Biochemist: A lone histidine stands out on the strands of this site, part of a bacterial DUF3467 domain-containing protein.

The target is: MDESKKQKPQQLQIQVNEKVADGEYANLAVITHSNAEFVFDFIRVMPGSPKANVQSRVIMTPSHAKALMLALKANIEKYEAQYGEIRMLDQQMPGYPGSVDPRMQN

The starting minibinder, of 68 residues, is: MTVEEKAKELAKFIADIARELLESAIERDPGKKWEADVAFPPDEFLTEEGAKIYEKELEKRLKEVNKQ

The predicted pose of the binder on its target:
């Protein structure tokens, strides 16, 4: 065991403070970028109101933004393999494993 | 308002938000060329028909936003 210099890094400790633990609701996301960075703004748009609040802003390098996109894509593919295709608002409703035809519920 | 009018009004509102955020980015680093895009819409404000109209209108308006 080398004791000639005290080690700063030990076992990783991660802490989620109370404000972060609650998370933020967002129903809109805007991404801006330059050659140097990507900025992700997560926004709450209020029903029936012209008000919009930026709930969270995250800034990352282009390489990290690309890595995030690839990781998200992989996670979505795993989700769809297990639970069926994620339906987007402008698509016809696809059948996925376990879905129930509304007419059969009568 | 019609479904079309509501969808276009929402697209304008979201594009105006994107413009404000783009301007904020430019102020923070004015020596850079910045571009904005909308990653996901507030789906709860749209029908399926309205969503298609919204997407077309938003795309048009974002092109104008990014010319600045």
């Amino acid at each position: 065991m080398d004791e000639s210099k005290k080690q700063k890094p030990q076992q990783l400790q991660i802490q989620v403070n109370e404000k972060v633990a609650d998370g933020e609701y967002a129903n809109l996301a805007v991404i801006t970028h330059s050659n140097a960075e990507f900025v992700f703004d997560f926004i709450r748009v209020m029903p029936g109101s012209p008000k919009a609040n930026v709930q969270s802003r995250v800034i990352m390098t282009p390489s990290h933004a690309k890595a995030l996109m690839l990781a998200l894509k992989a996670n979505i593919e795993k989700y769809e393999a297990q639970y069926g295709e994620i339906r987007m608002l402008d698509q016809q409703m696809p059948g996925y494993p376990g879905s129930v035809d509304p007419r059969m519920q009568n | 308002m019609t479904v079309e009018e509501k969808a276009k009004e929402l697209a304008k509102f979201i594009a105006d938000i994107a413009r404000e955020l783009l301007e904020s980015a430019i102020e923070r680093d004015p020596g850079k060329k910045w571009e904005a895009d909308v990653a996901f819409p507030p789906d709860e404000f749209l029908t399926e028909e309205g969503a298609k109209i919204y997407e077309k209108e938003l795309e048009k308006r974002l092109k104008e936003v990014n010319k600045q």

How do they meet?

Structural biologist: The binder's strand pairs with the strand bearing target H33, while its first helix lies across the target's sheet. Every structure and binding outcome here is computed, not measured. Each round mutates the baseline, the best binder so far, and mutations carry forward only if the variant outperforms it.

Biochemist: What does D37T+F40V do?

Structural biologist: Binder D37 makes a backbone hydrogen bond with target I31, and loop residue F40 rests against target N27, L28, A29 and F42. Predicted affinity falls. Threonine keeps the bond, but valine only grazes target N27, so lost packing is the likely cause.

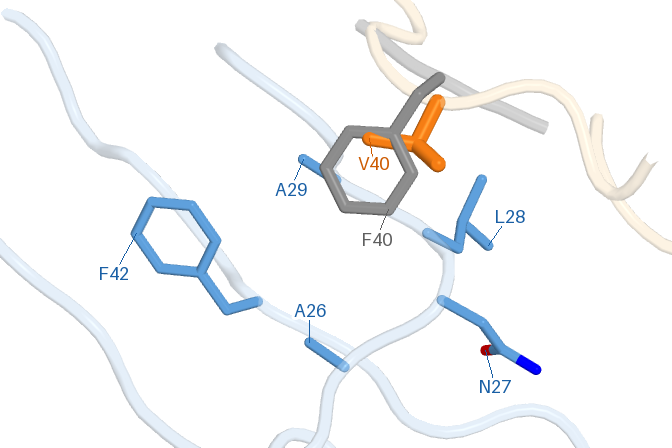
F40V near target N27, L28, A29 and F42, with the old side chain gray, the new one orange and target residues blue. In every panel, a dashed line is a polar contact in that particular model; the text goes by what most predictions agree on, which may be fewer bonds.

Biochemist: And D37L+F40Q, at the same positions?

Structural biologist: Starting from those same contacts, this pair underperforms in silico. Leucine preserves the backbone bond, while glutamine merely brushes target N27 and M88. A flexible amide probably cannot replace a broad hydrophobic ring.

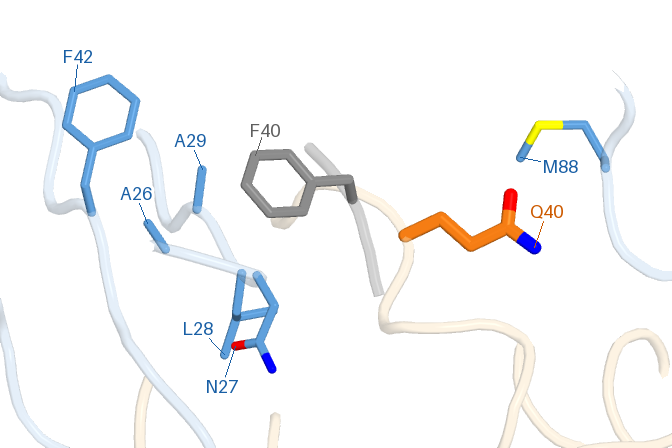
F40Q with target N27, L28, A29, F42 and M88.

Biochemist: What about A36Y+T47I?

Structural biologist: The binder's strand residue A36 lightly touches target I31 and T32, and its loop residue T47 skims target L89. Predicted affinity is far lower. Tyrosine packs against target T32, and isoleucine adds little. The contacts don't explain the drop, though tyrosine may be too bulky here.

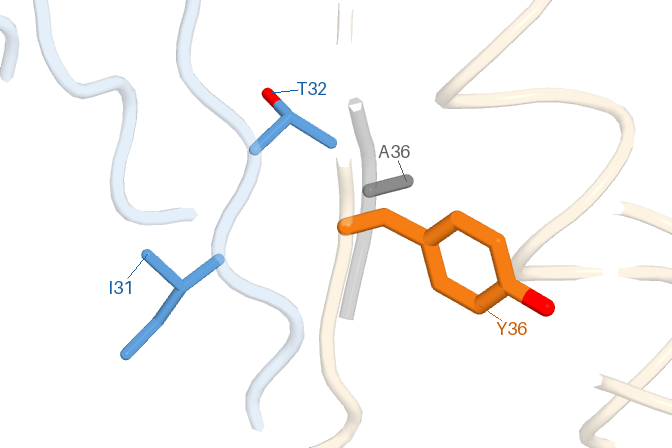
A36Y beside target I31 and T32.

Biochemist: How does E35L+A39F fare?

Structural biologist: Both sit on the binder's strand, bonding through the backbone to target H33 and A29 respectively, and the alanine also contacts target I31. The pair comes out behind in the prediction. Both bonds survive, but the target I31 contact goes and binder F40 loses target A29. The added ring may unsettle the adjoining loop.

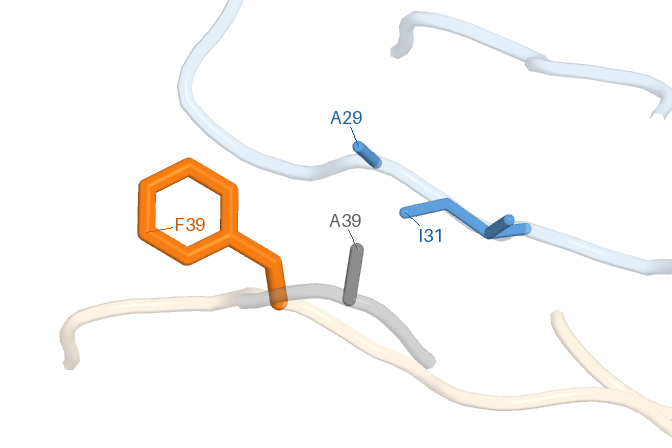
A39F beside target A29 and I31.

Biochemist: What happens with R28Y+P42I?

Structural biologist: Binder R28, on the first helix, forms a salt bridge with target E37, and loop residue P42 leans on target N27. The change is predicted to be deleterious. Tyrosine hydrogen-bonds to target E37, while isoleucine only grazes target L89. Losing either the charge pair or proline's rigidity could be responsible.

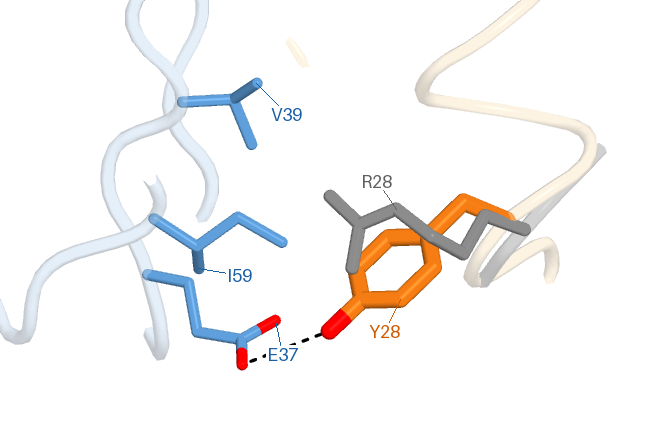
R28Y with target E37, V39 and I59.

Biochemist: And F13W+L22M, both in the first helix?

Structural biologist: Binder F13 covers target V45 and P50, and L22 hardly reaches target T32. This round is predicted to be neutral, so the baseline stays. Tryptophan keeps target V45 and trades P50 for M46 and P47, and methionine meets target T32. Contacts lost around target A29 may offset those gains.

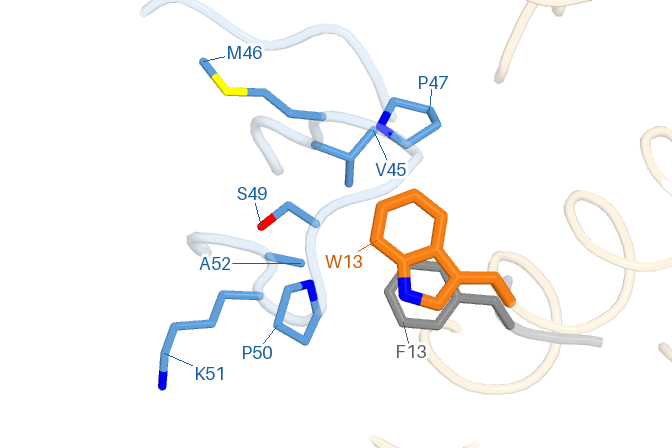
F13W with target V45, M46, P47 and P50.

Biochemist: What does D37Y+F40V give?

Structural biologist: The aspartate pairs with target I31, and the phenylalanine packs around target L28. Predicted affinity is lower. Tyrosine adds contact with target H33, but valine has no stable partner, and the gain apparently cannot cover that loss.

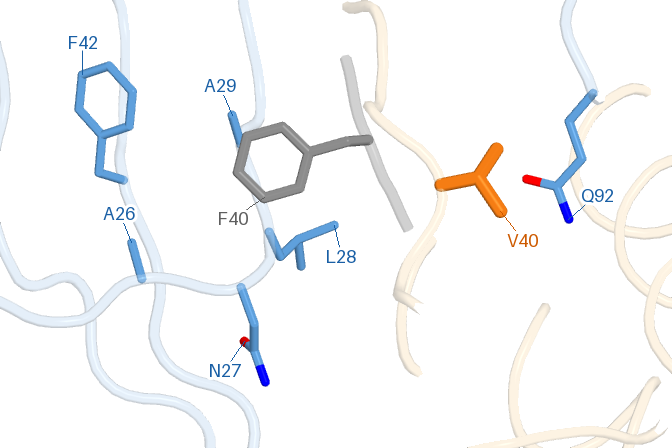
F40V with target N27, L28, A29, F42 and Q92.

Biochemist: How about A18V+F40L?

Structural biologist: Binder A18, in the first helix, just reaches target V30, while F40 has its four target partners. The variant underperforms in silico. Valine packs against target V30, and leucine retains target N27, L28 and A29 but misses F42. Even a sizeable aliphatic group may fit less well than the ring, though A18V could contribute.

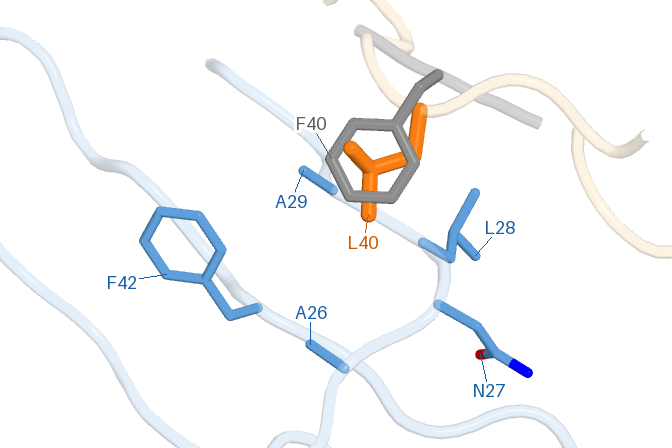
F40L among target N27, L28, A29 and F42.

Biochemist: What follows from I14T+L21Y?

Structural biologist: On the binder's first helix, I14 contacts target L28, and L21 contacts target V30 and D41. Predicted affinity falls. Threonine keeps its partner, while tyrosine leaves target V30, reaches I43 and hydrogen-bonds to Q55. Both add polarity to a face that probably prefers hydrocarbon.

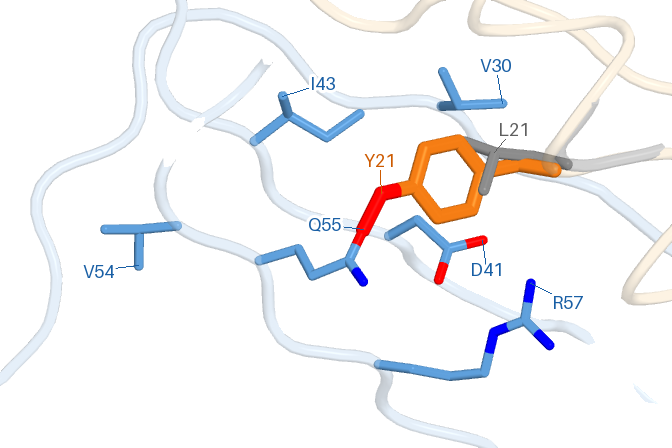
L21Y with target V30, D41, I43 and Q55.

Biochemist: And W34S+E55N?

Structural biologist: Binder W34, in a loop, spreads over target T32, H33, S34, E37 and V39. Binder E55, in the second helix, lies near the like-charged target D90. The pair comes out far behind in the prediction. Serine only brushes target H33 and S34, and asparagine grazes target D90. Losing the indole's surface likely outweighs any relief of repulsion.

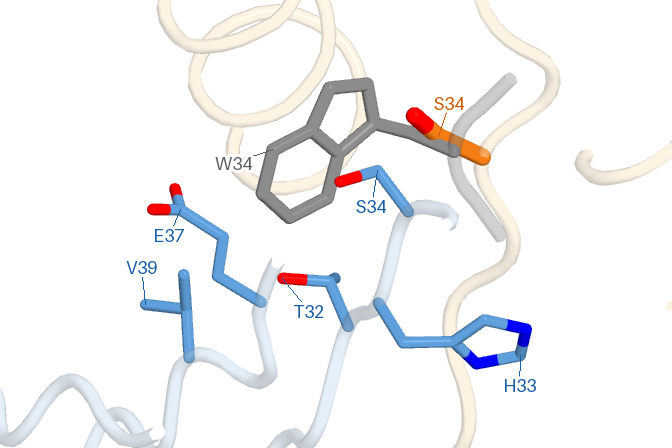
W34S with target T32, H33, S34, E37 and V39.

Biochemist: What does L46V+E48D change?

Structural biologist: The binder's loop residue L46 skims target L89, and E48, in the second helix, packs against it. Predicted affinity is about the same, so neither mutation is kept. Valine now packs there while aspartate draws back, plausibly an even exchange.

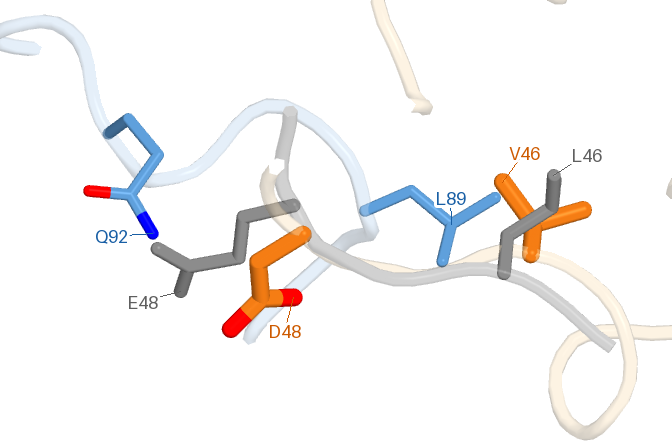
L46V+E48D near target L89 and Q92, with the old binder laid onto the new pose.

Biochemist: How does K33S+F40N compare?

Structural biologist: Binder K33, in a loop, lightly touches target H33, S34 and N35, and F40 occupies its patch around target L28. The pair is predicted to be deleterious. Serine keeps the same light contacts, but asparagine scarcely reaches target N27 and L28, again implicating the missing ring.

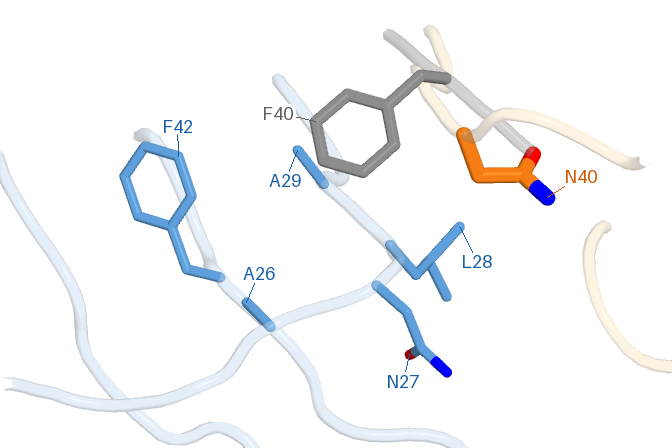
F40N with target N27, L28, A29 and F42.

Biochemist: What about E35S+E44I?

Structural biologist: Binder E35 lies against target H33, and loop residue E44 hydrogen-bonds to target Y25 and N27. This variant comes out behind in the prediction. Serine retains the backbone bond without the packing, and isoleucine's side chain cannot make hydrogen bonds. Either loss could matter.

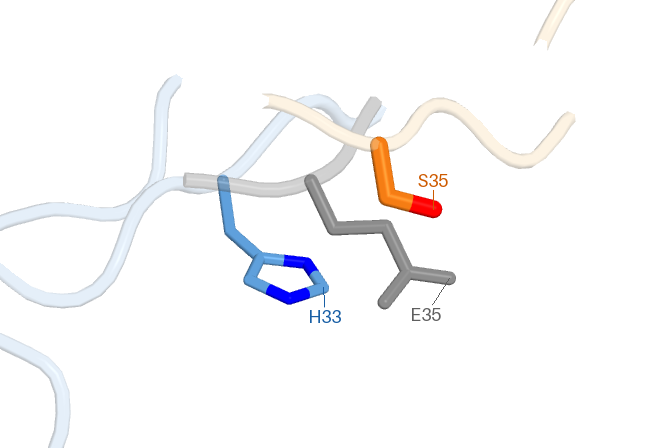
E35S beside target H33.

Biochemist: And S24E+T47S?

Structural biologist: Binder S24, on the first helix, hardly reaches target R57, and T47 skims target L89. Predicted affinity rises, and this becomes the baseline. Glutamate forms a salt bridge with target R57, the new serine stays peripheral, and binder P42 gains target L28. The charge pair is the likeliest reason, although the mutations come together.

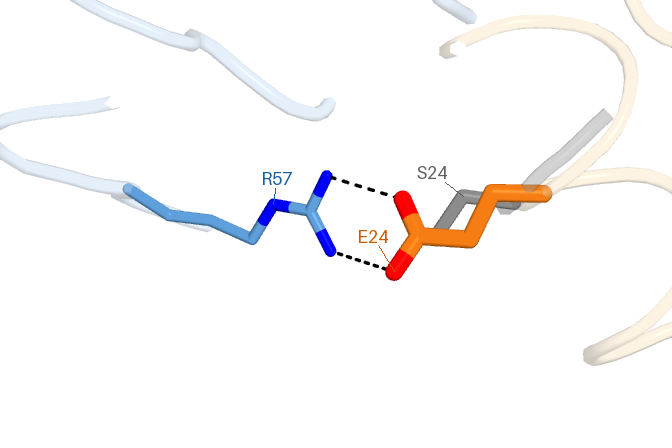
S24E beside target R57.

Biochemist: What does A7G+E24D do?

Structural biologist: Binder A7, in the first helix, has no lasting target contact, and E24 holds that new bridge. The pair underperforms in silico. Aspartate still bridges to target R57, so charge alone doesn't explain it. Its shorter reach may strain the fit, or glycine may destabilize the helix.

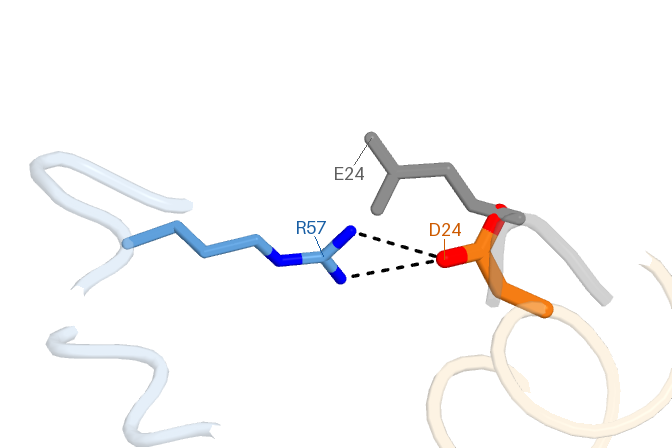
E24D beside target R57.

Biochemist: How does P42I+L46F fare?

Structural biologist: In the binder's loop, P42 now rests on target N27 and L28, and L46 grazes target L89. Predicted affinity falls sharply. The binder shifts on the target, and both new side chains only brush target L89. Proline may shape this loop, consistent with the earlier P42I round, though neither round isolates it.

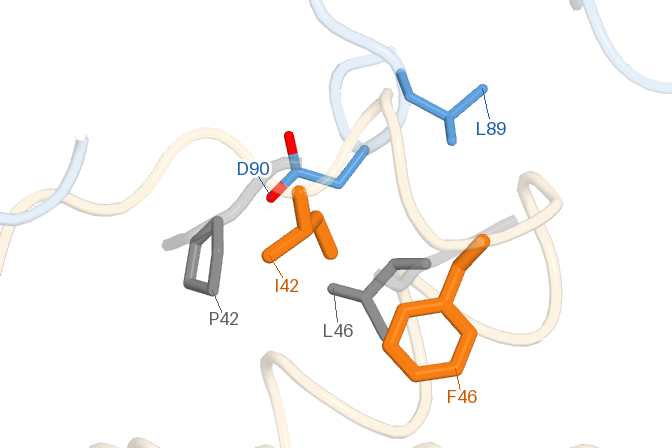
P42I+L46F near target L89 and D90, with the old binder laid onto the new pose.

Biochemist: What happens with A36V+P41N?

Structural biologist: Binder A36 lightly touches target I31 and T32, as loop residue P41 does target N27 and L28. The pair is predicted to be beneficial, and both join the baseline. Valine packs against target T32 and asparagine against target M88, despite some lost contacts at target A29 and I31. Valine favors strands and may fill a space too tight for tyrosine, but either mutation could help.

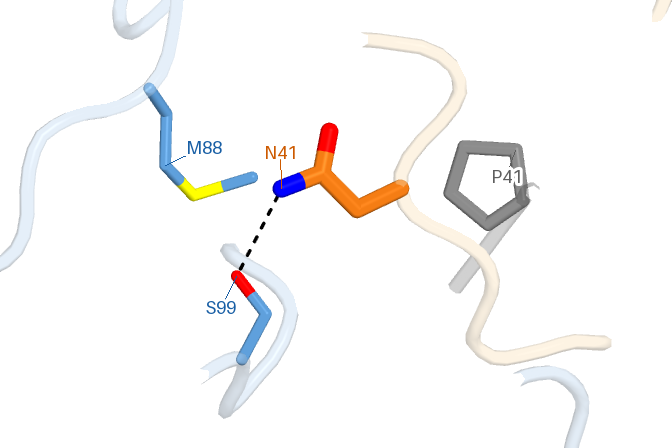
P41N near target M88 and S99, with the old binder laid onto the new pose.

Biochemist: And V36A+D37Y?

Structural biologist: Binder V36 sits against target T32, and D37 pairs with target I31. Predicted affinity is lower. Alanine gives up the packing, tyrosine adds target H33, and binder R28 loses its bridge to target E37. That suggests valine is useful, although both variants containing D37Y underperform.

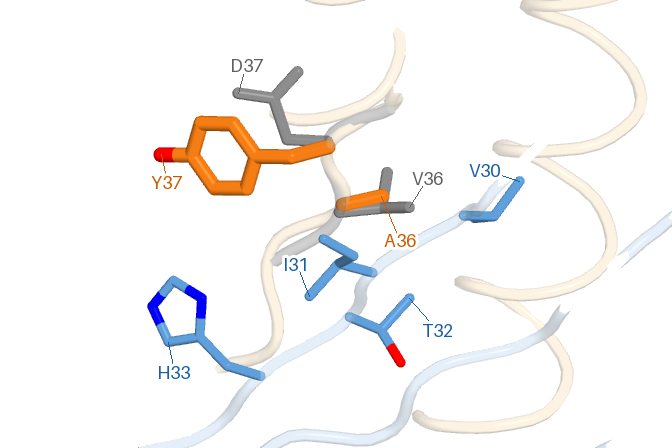
V36A+D37Y with target V30, I31, T32 and H33.

Biochemist: What about D43G+E48A?

Structural biologist: The binder's loop residue D43 and helix residue E48 both contact target L89, with the aspartate also hydrogen-bonding to its backbone. The variant outperforms the baseline in silico and replaces it. Glycine only grazes target M88 and L89, and alanine has no steady partner, but binder N41 gains a hydrogen bond to the backbone of target M88. A more flexible loop may permit that bond, or shedding negative charge near target D90 may help.

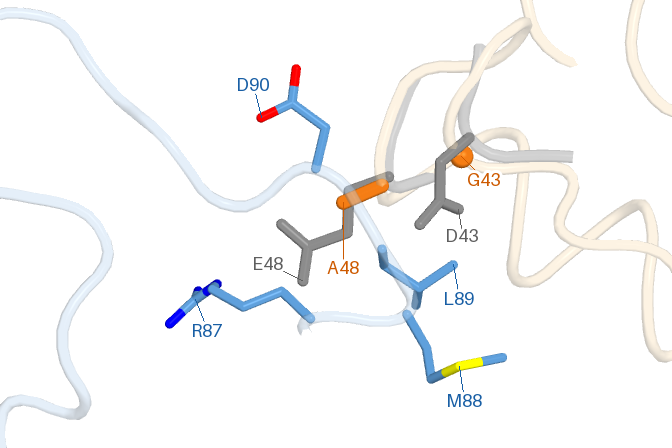
D43G+E48A with target R87, M88, L89 and D90.

Biochemist: Which design is best overall?

Structural biologist: The one carrying S24E+A36V+P41N+D43G+T47S+E48A. Its predicted affinity is far higher than the starting design's, and its interface is modelled with confidence.

Its sequence is: MTVEEKAKELAKFIADIARELLEEAIERDPGKKWEVDVAFNPGEFLSAEGAKIYEKELEKRLKEVNKQ

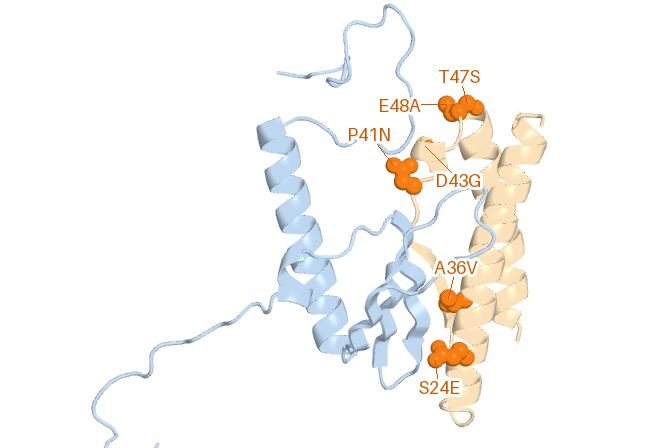
The final complex, with the target pale blue, the binder pale orange and side chains that differ from the start as orange spheres.

Biochemist: So what does this target want from a binder?

Structural biologist: The predictions favor a strand whose positions 35, 37 and 39 pair through the backbone with target H33, I31 and A29, flanked by the binder's aromatic W34 and F40. Between them, they favor a compact valine at 36 against target T32. On the binder's helix, they favor hydrophobic side chains at 13, 14, 17 and 21, with E24 and R28 opposite target R57 and E37. In the loop, they favor N41 reaching target M88, accompanied by small, uncharged residues at 43 and nearby 48.

Since mutations come in pairs, individual effects remain inferences. Still, the predictions argue against shrinking binder W34 or F40, placing large rings at 36 or 39, making the helix's hydrophobic face more polar, or replacing binder P42 or E44 with isoleucine.